Fitting a helical minibinder to a DUF1016 domain

How does a small protein hold on to a surface that is partly greasy and partly polar? Our site, on a DUF1016 domain-containing protein from Cyanophyceae, is mostly helical and mixes aromatic and aliphatic side chains with amides and charges. A binder has to cover the nonpolar parts while offering partners to any polar groups it takes out of water.

Here is the target: MSKLEPRPSSTLFQEIRDLIDQARQRTAIAVNAELTLLYWQVGQRIHTQILQGDRATYGRQIINTLSAQLTEVYGKGWSKRQLHQCVQFAIAFPELQIVHN

And here is the starting minibinder: ELTEEQKEKLKLVYKYARDYLSFLSEYDDLKENGGSDEEIREVKRKLEEVEEDLKKAIKDFLQ

Computed backbone of the complex, before any changes:
């Protein structure tokens, strides 16, 4: 019985492409989860620090100082705006404390 | 210890949380860079929608 001439690159390529895509997706999901956890934890810690202060400007001073310190050590990615966003995230979703343990 | 079902639900929680952060950043960008009222309104709508989705995903995970 003659066999249809399959396009080997079509079947083989498709199977290997699926393997590569699945591995890339799992990696991206894991990285996104770790970054999300990090951002939430950073926001939570800053928020806790702000609550310990008595003055209206205390929170702004904390974020300004921390942004400068983190930028010096880690470079771009720790602007005042990004730290404020982390705080907003933690305040908006305190339920994530249970998810993170 | 998480079951496989709980791991799937947790992945959804983190997906929506990441979407929230992305929309929040976009919203702040538009506000700072003078985005049109329509652009700001649309991103705010998306932000509100993902907040609801995230709350539901967290609730589902905790069940």
């Amino acid at each position: 019985m003659s066999k249809l001439e399959p396009r080997p690159s079509s079947t083989l390529f498709q199977e290997i492409r699926d393997l590569i895509d699945q591995a890339r997706q799992r990696t991206a999901i894991a990285v996104n989860a770790e970054l999300t956890l990090l951002y939430w934890q950073v926001g939570q810690r800053i928020h806790t620090q702000i609550l310990q202060g008595d003055r209206a400007t205390y929170g702004r001073q904390i974020i300004n100082t921390l942004s400068a310190q983190l930028t010096e050590v880690y470079g771009k990615g720790w602007s005042k705006r990004q730290l404020h966003q982390c705080v907003q995230f933690a305040i908006a979703f305190p339920e994530l404390q249970i998810v993170h343990n | 210890e998480l079951t496989e079902e709980q791991k799937e639900k947790l992945k959804l929680v983190y997906k929506y949380a990441r979407d929230y952060l992305s929309f929040l950043s976009e919203y702040d960008d538009l506000k700072e860079n003078g985005g049109s009222d329509e652009e700001i309104r649309e991103v705010k709508r998306k932000l509100e929608e993902v907040e609801e989705d995230l709350k539901k995903a967290i609730k589902d995970f905790l069940q």

All the structures are models, and every verdict on whether a swap helps, hurts or leaves binding alone comes from calculation rather than experiment. Each round is compared with the baseline, meaning the leading design at that moment. Swaps always refer to the binder, which meets the target with two helices.

Round 1. We begin in helix 1 with A17G, and predicted affinity holds steady. The alanine rests against target F89, whereas glycine only grazes F89 and T36. That methyl group apparently contributes little, and we keep the starting design.

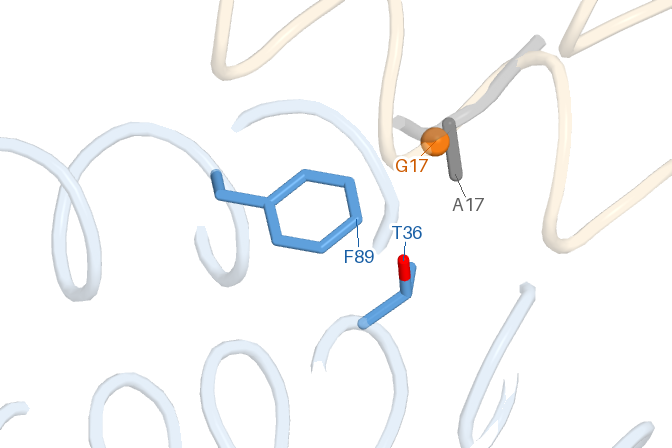
A17G beside target T36 and F89, with the old side chain in gray, the new one in orange and target residues in blue. Each close-up shows one of several predicted models, with close polar atoms joined by dashes; a bond that most other predictions lack is treated as absent in the text.

Round 2. L62W, at the end of helix 2, is predicted to bind more weakly. Leucine lies against target I98, and with tryptophan the model finds no reliable placement for the binder. The indole may be too bulky here, so leucine stays.

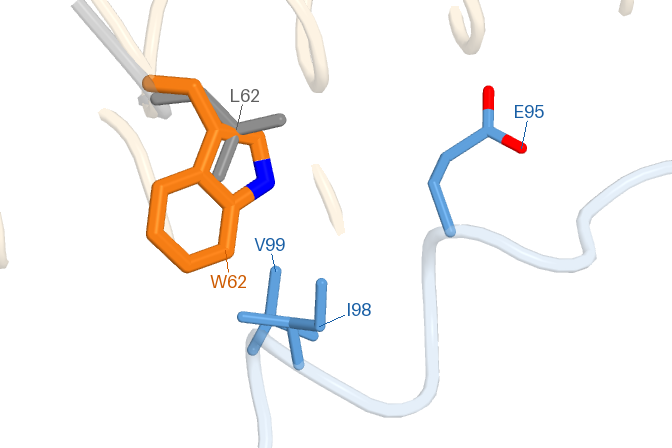
L62W with target E95, I98 and V99.

Round 3. With Y14L in helix 1, computed binding is essentially unchanged. Tyrosine touches target A33, T36 and H100, and hydrogen-bonds to that histidine. Leucine keeps A33 and picks up L37, so nonpolar contact seems able to stand in for the polar one. The baseline is unaltered.

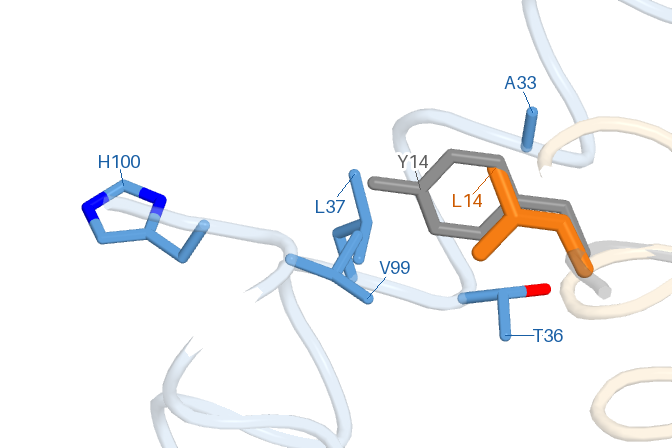
Y14L with target A33, T36, L37, V99 and H100.

Round 4. A17F and L62T arrive together, one in each helix, and the calculation disfavors the pair. The original residues touch target F89 and I98 respectively, but the variant's arrangement is uncertain. Phenylalanine could crowd F89, or threonine could cover I98 poorly. We cannot separate the two, and neither is kept.

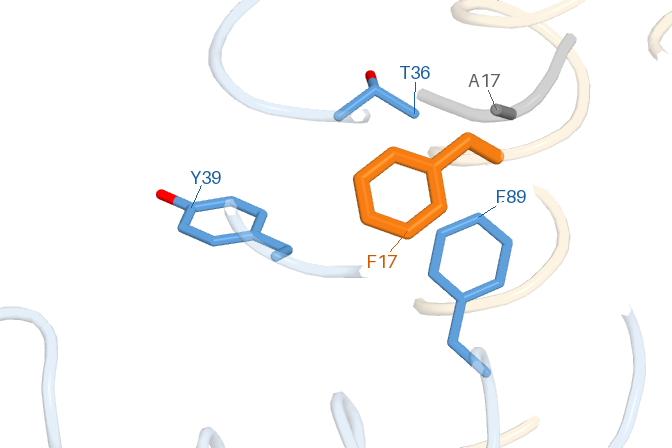
A17F with target T36, Y39 and F89.

Round 5. Predicted affinity falls with I58F in helix 2. Isoleucine sits against target E95 and L96, while the phenylalanine variant yields no trustworthy complex. Both side chains are hydrophobic, which points to shape or size as the difficulty. We retain isoleucine.

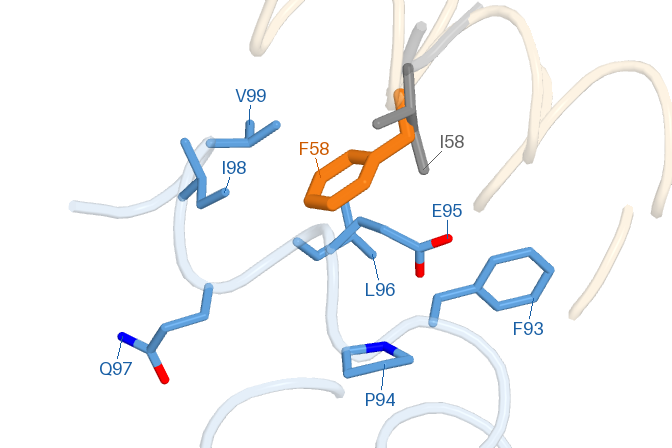
I58F, overlaid on the baseline pose, with target F93 and P94 through V99.

Round 6. S25N, in helix 1, is predicted to bind more tightly. Serine only brushes target R81 and Q85. Asparagine hydrogen-bonds to R81 through both its side chain and its backbone, and binder I58 now reaches target F93. An amide oxygen is a natural acceptor for arginine, which plausibly explains the gain. This becomes the baseline.

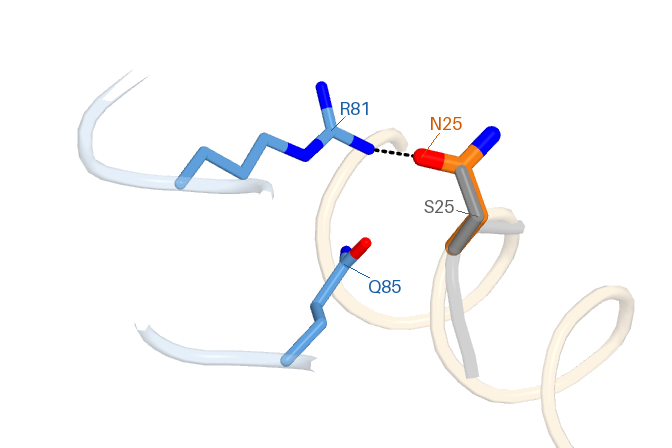
S25N with target R81 and Q85.

Round 7. Now N25Q, and computed binding goes down sharply. Where asparagine bonds to target R81, glutamine leaves us without a dependable model. It carries the same amide one methylene farther out, so reach seems to matter as well as chemistry. Asparagine stays.

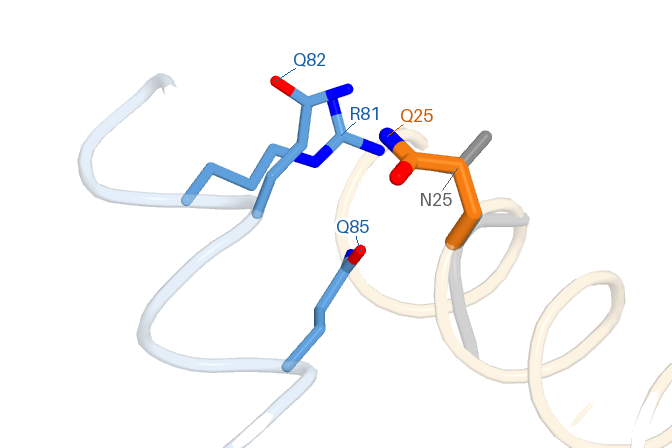
N25Q, overlaid on the baseline pose, with target R81, Q82 and Q85.

Round 8. N25W is strongly disfavored by the calculation. Tryptophan has no oxygen to take over the side-chain bond to target R81, and it needs far more room. Either could explain why the binder's position becomes uncertain, and the swap is dropped.

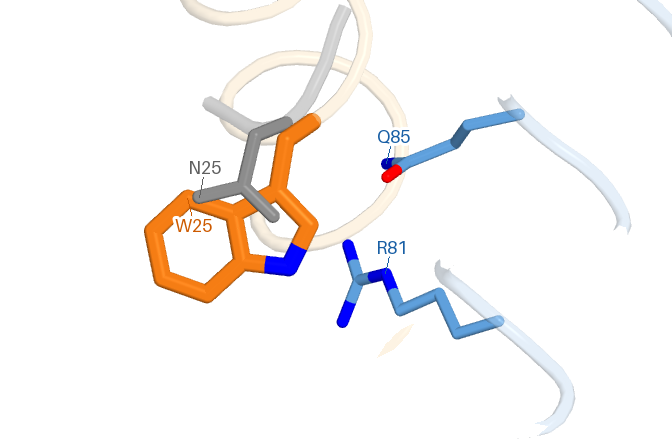
N25W with target R81 and Q85.

Round 9. With N25L, predicted affinity falls steeply. Leucine is close to asparagine in size, but its side chain cannot hydrogen-bond to target R81, and no convincing complex emerges. Taken together, the variants suggest that this position needs a short, polar side chain. We keep N25.

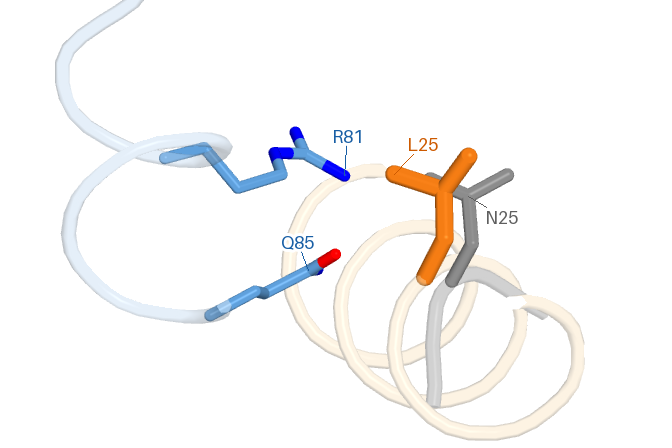
N25L with target R81 and Q85.

Round 10. L54F, in helix 2, is predicted to bind much more weakly. Leucine nestles against F93, on a target loop. You might expect two aromatic rings to pair well, yet the variant cannot be placed reliably, perhaps because the ring does not fit the space. Leucine remains.

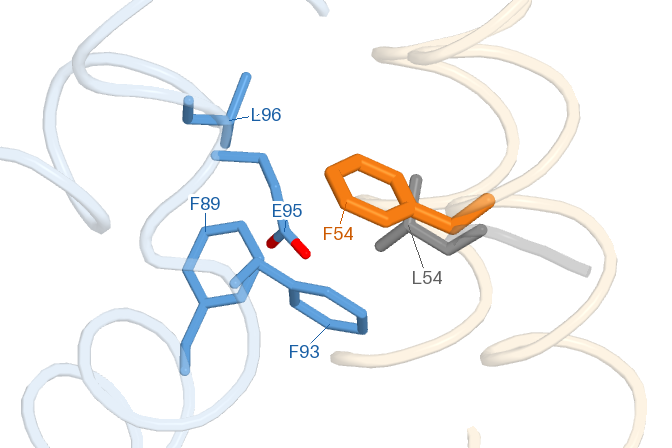
L54F with target F89, F93, E95 and L96.

Round 11. L10K changes an early turn of helix 1, and computed binding goes up substantially. Leucine hardly reaches target V99. Lysine lies along that valine and hydrogen-bonds to the backbone of target H100, a job suited to a long hydrocarbon stem with an amino tip. Nearby, binder K11 meets target I29, binder V13 meets V99, and the backbone of binder Y14 bonds to target N32. This whole stretch appears better seated, and K10 joins the baseline.

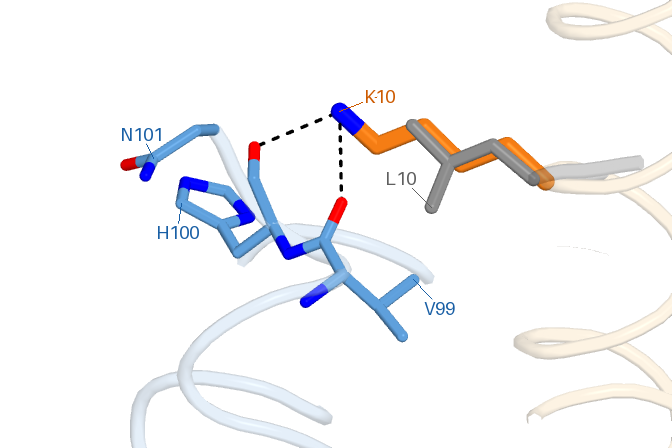
L10K with target V99, H100 and N101.

Round 12. Predicted affinity drops a long way with Y20T in helix 1. The tyrosine ring contacts target F89 and F93. Threonine is probably too short to span them, and the model no longer settles on a credible complex. We set the swap aside.

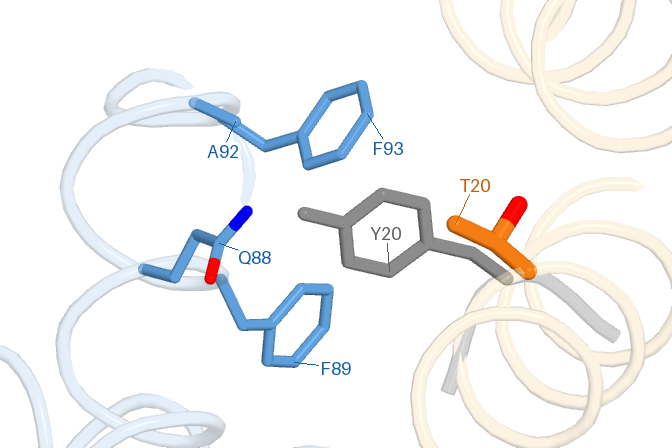
Y20T, overlaid on the baseline pose, with target Q88, F89, A92 and F93.

Round 13. K10R and Y14F, both in helix 1, leave computed binding about level. Arginine still lies against target V99. Phenylalanine keeps the contacts with A33 and T36 and the backbone bond to N32, and also touches V99 and H100. Neither position hydrogen-bonds to H100 any longer, so those bonds look dispensable, or the added packing may compensate. The baseline stands.

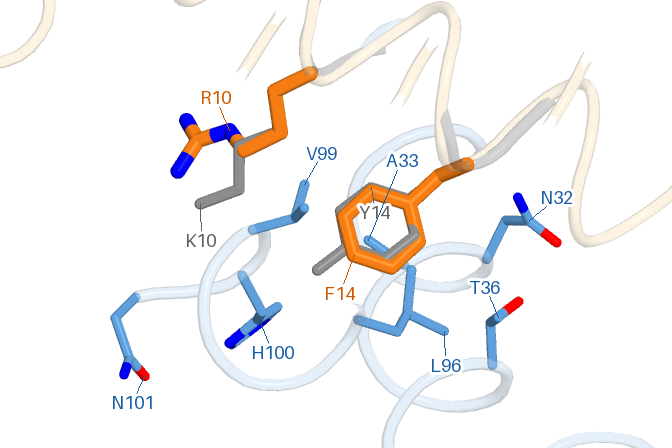
K10R and Y14F with target N32, A33, T36, L96, V99, H100 and N101.

Round 14. The calculation heavily disfavors L21N, in helix 1. Leucine presses against target F89, while the asparagine variant has no well-defined binding arrangement. Putting an amide against that ring likely costs hydration and returns little hydrophobic contact. We keep leucine.

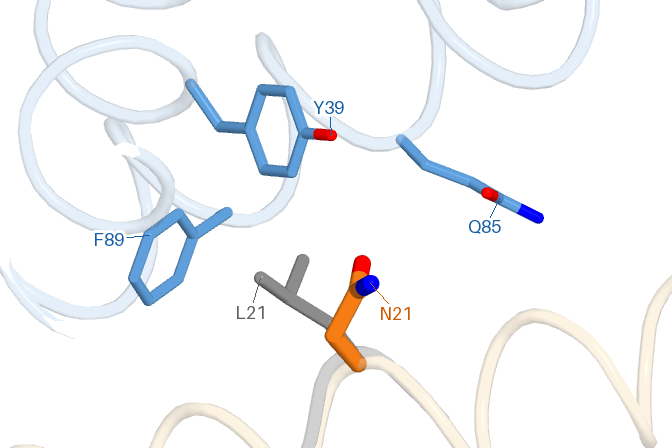
L21N, overlaid on the baseline pose, with target Y39, Q85 and F89.

Round 15. Y14I and Y20W, together in helix 1, are predicted to bind more tightly. Isoleucine keeps target A33 and T36 and adds L37, giving up the bonds to N32 and H100. Tryptophan keeps F89 and F93 and extends to Q88 and A92. Meanwhile, binder K10 loses its bond to H100, and binder V13 and I58 lose touch with target V99. Better nonpolar coverage may outweigh those losses, though we cannot credit either swap alone. Both enter the baseline.

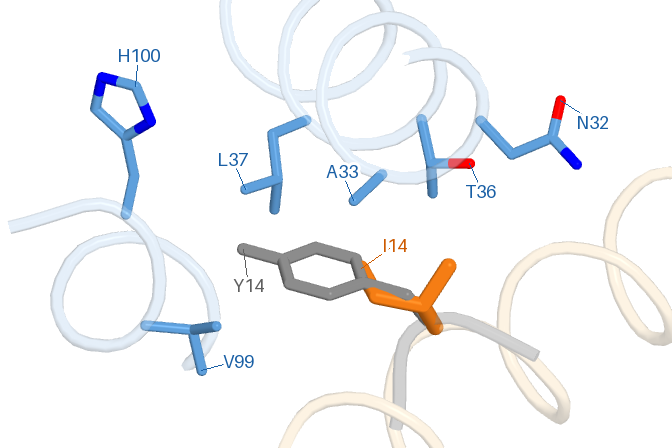
Y14I with target N32, A33, T36, L37, V99 and H100.

Round 16. K10E and D28K reverse two charges along helix 1, and computed binding goes down markedly. In the baseline, K10 touches target V99, while D28 lies against R81 and hydrogen-bonds to Q85. The variant's placement is unresolved. A lysine beside R81 could be repelled, and glutamate may cover V99 less well, but the blame cannot be divided. Neither swap is kept.

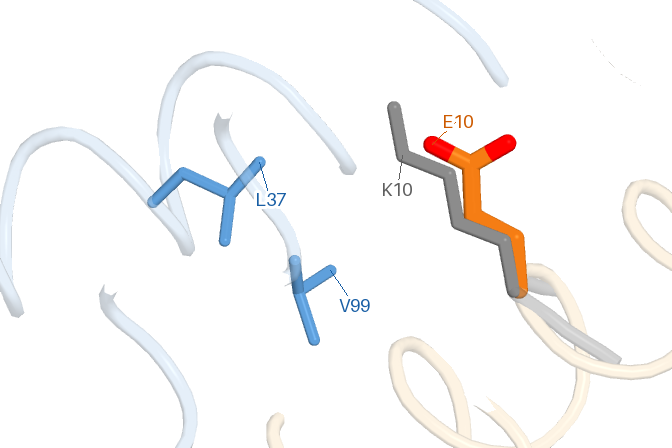
K10E, overlaid on the baseline pose, with target L37 and V99.

Round 17. E51G, in helix 2, makes no appreciable difference to predicted affinity. Glutamate leans on target F93, which glycine scarcely reaches. This contact seems minor, perhaps because other binder residues also surround that ring. The baseline keeps its glutamate.

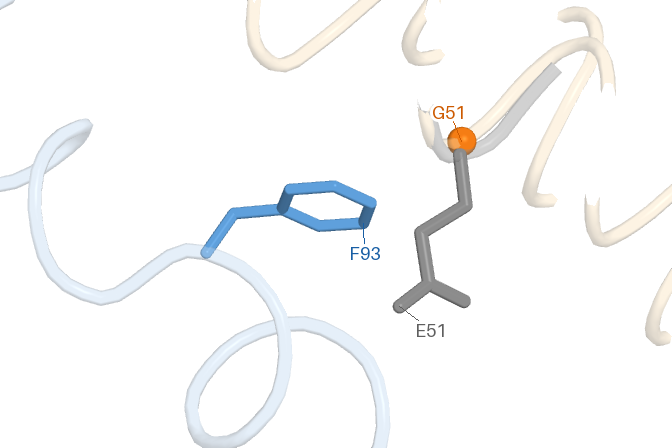
E51G with target F93.

The best design overall is therefore the one from round 15. It carries L10K, Y14I, Y20W and S25N, has a confidently modelled interface, and is predicted to bind far more tightly than the start.

Its sequence is: ELTEEQKEKKKLVIKYARDWLSFLNEYDDLKENGGSDEEIREVKRKLEEVEEDLKKAIKDFLQ

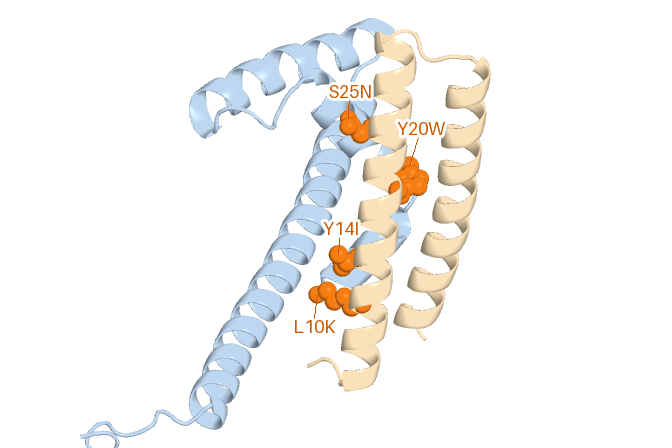
The final complex, with the target in pale blue, the binder in pale orange and side chains that differ from the start as orange spheres.

So what does this target want? At the hydrophobic center, around target F89 and F93, the predictions favor a large aromatic at binder position 20, with leucines at 21 and 54 and isoleucine at 58. Position 17 accepts alanine or glycine, and the side chain at 51 seems optional.

At the polar end, they favor asparagine at binder position 25, which in the final model hydrogen-bonds to target R81 and Q85. Binder D28 also bonds to Q85, while D29 and E32 form salt bridges with R81, although none of these acids is tested alone. At the other end, they favor a long, basic side chain at 10 against target V99. Position 14, beside target A33 and T36, accommodates several aliphatic or aromatic residues.

The calculations argue against replacing the aliphatic residues at binder positions 54, 58 and 62 with larger rings, putting small polar residues at 20 or 21, placing a longer or nonpolar side chain at 25, and reversing the charges at 10 and 28 together.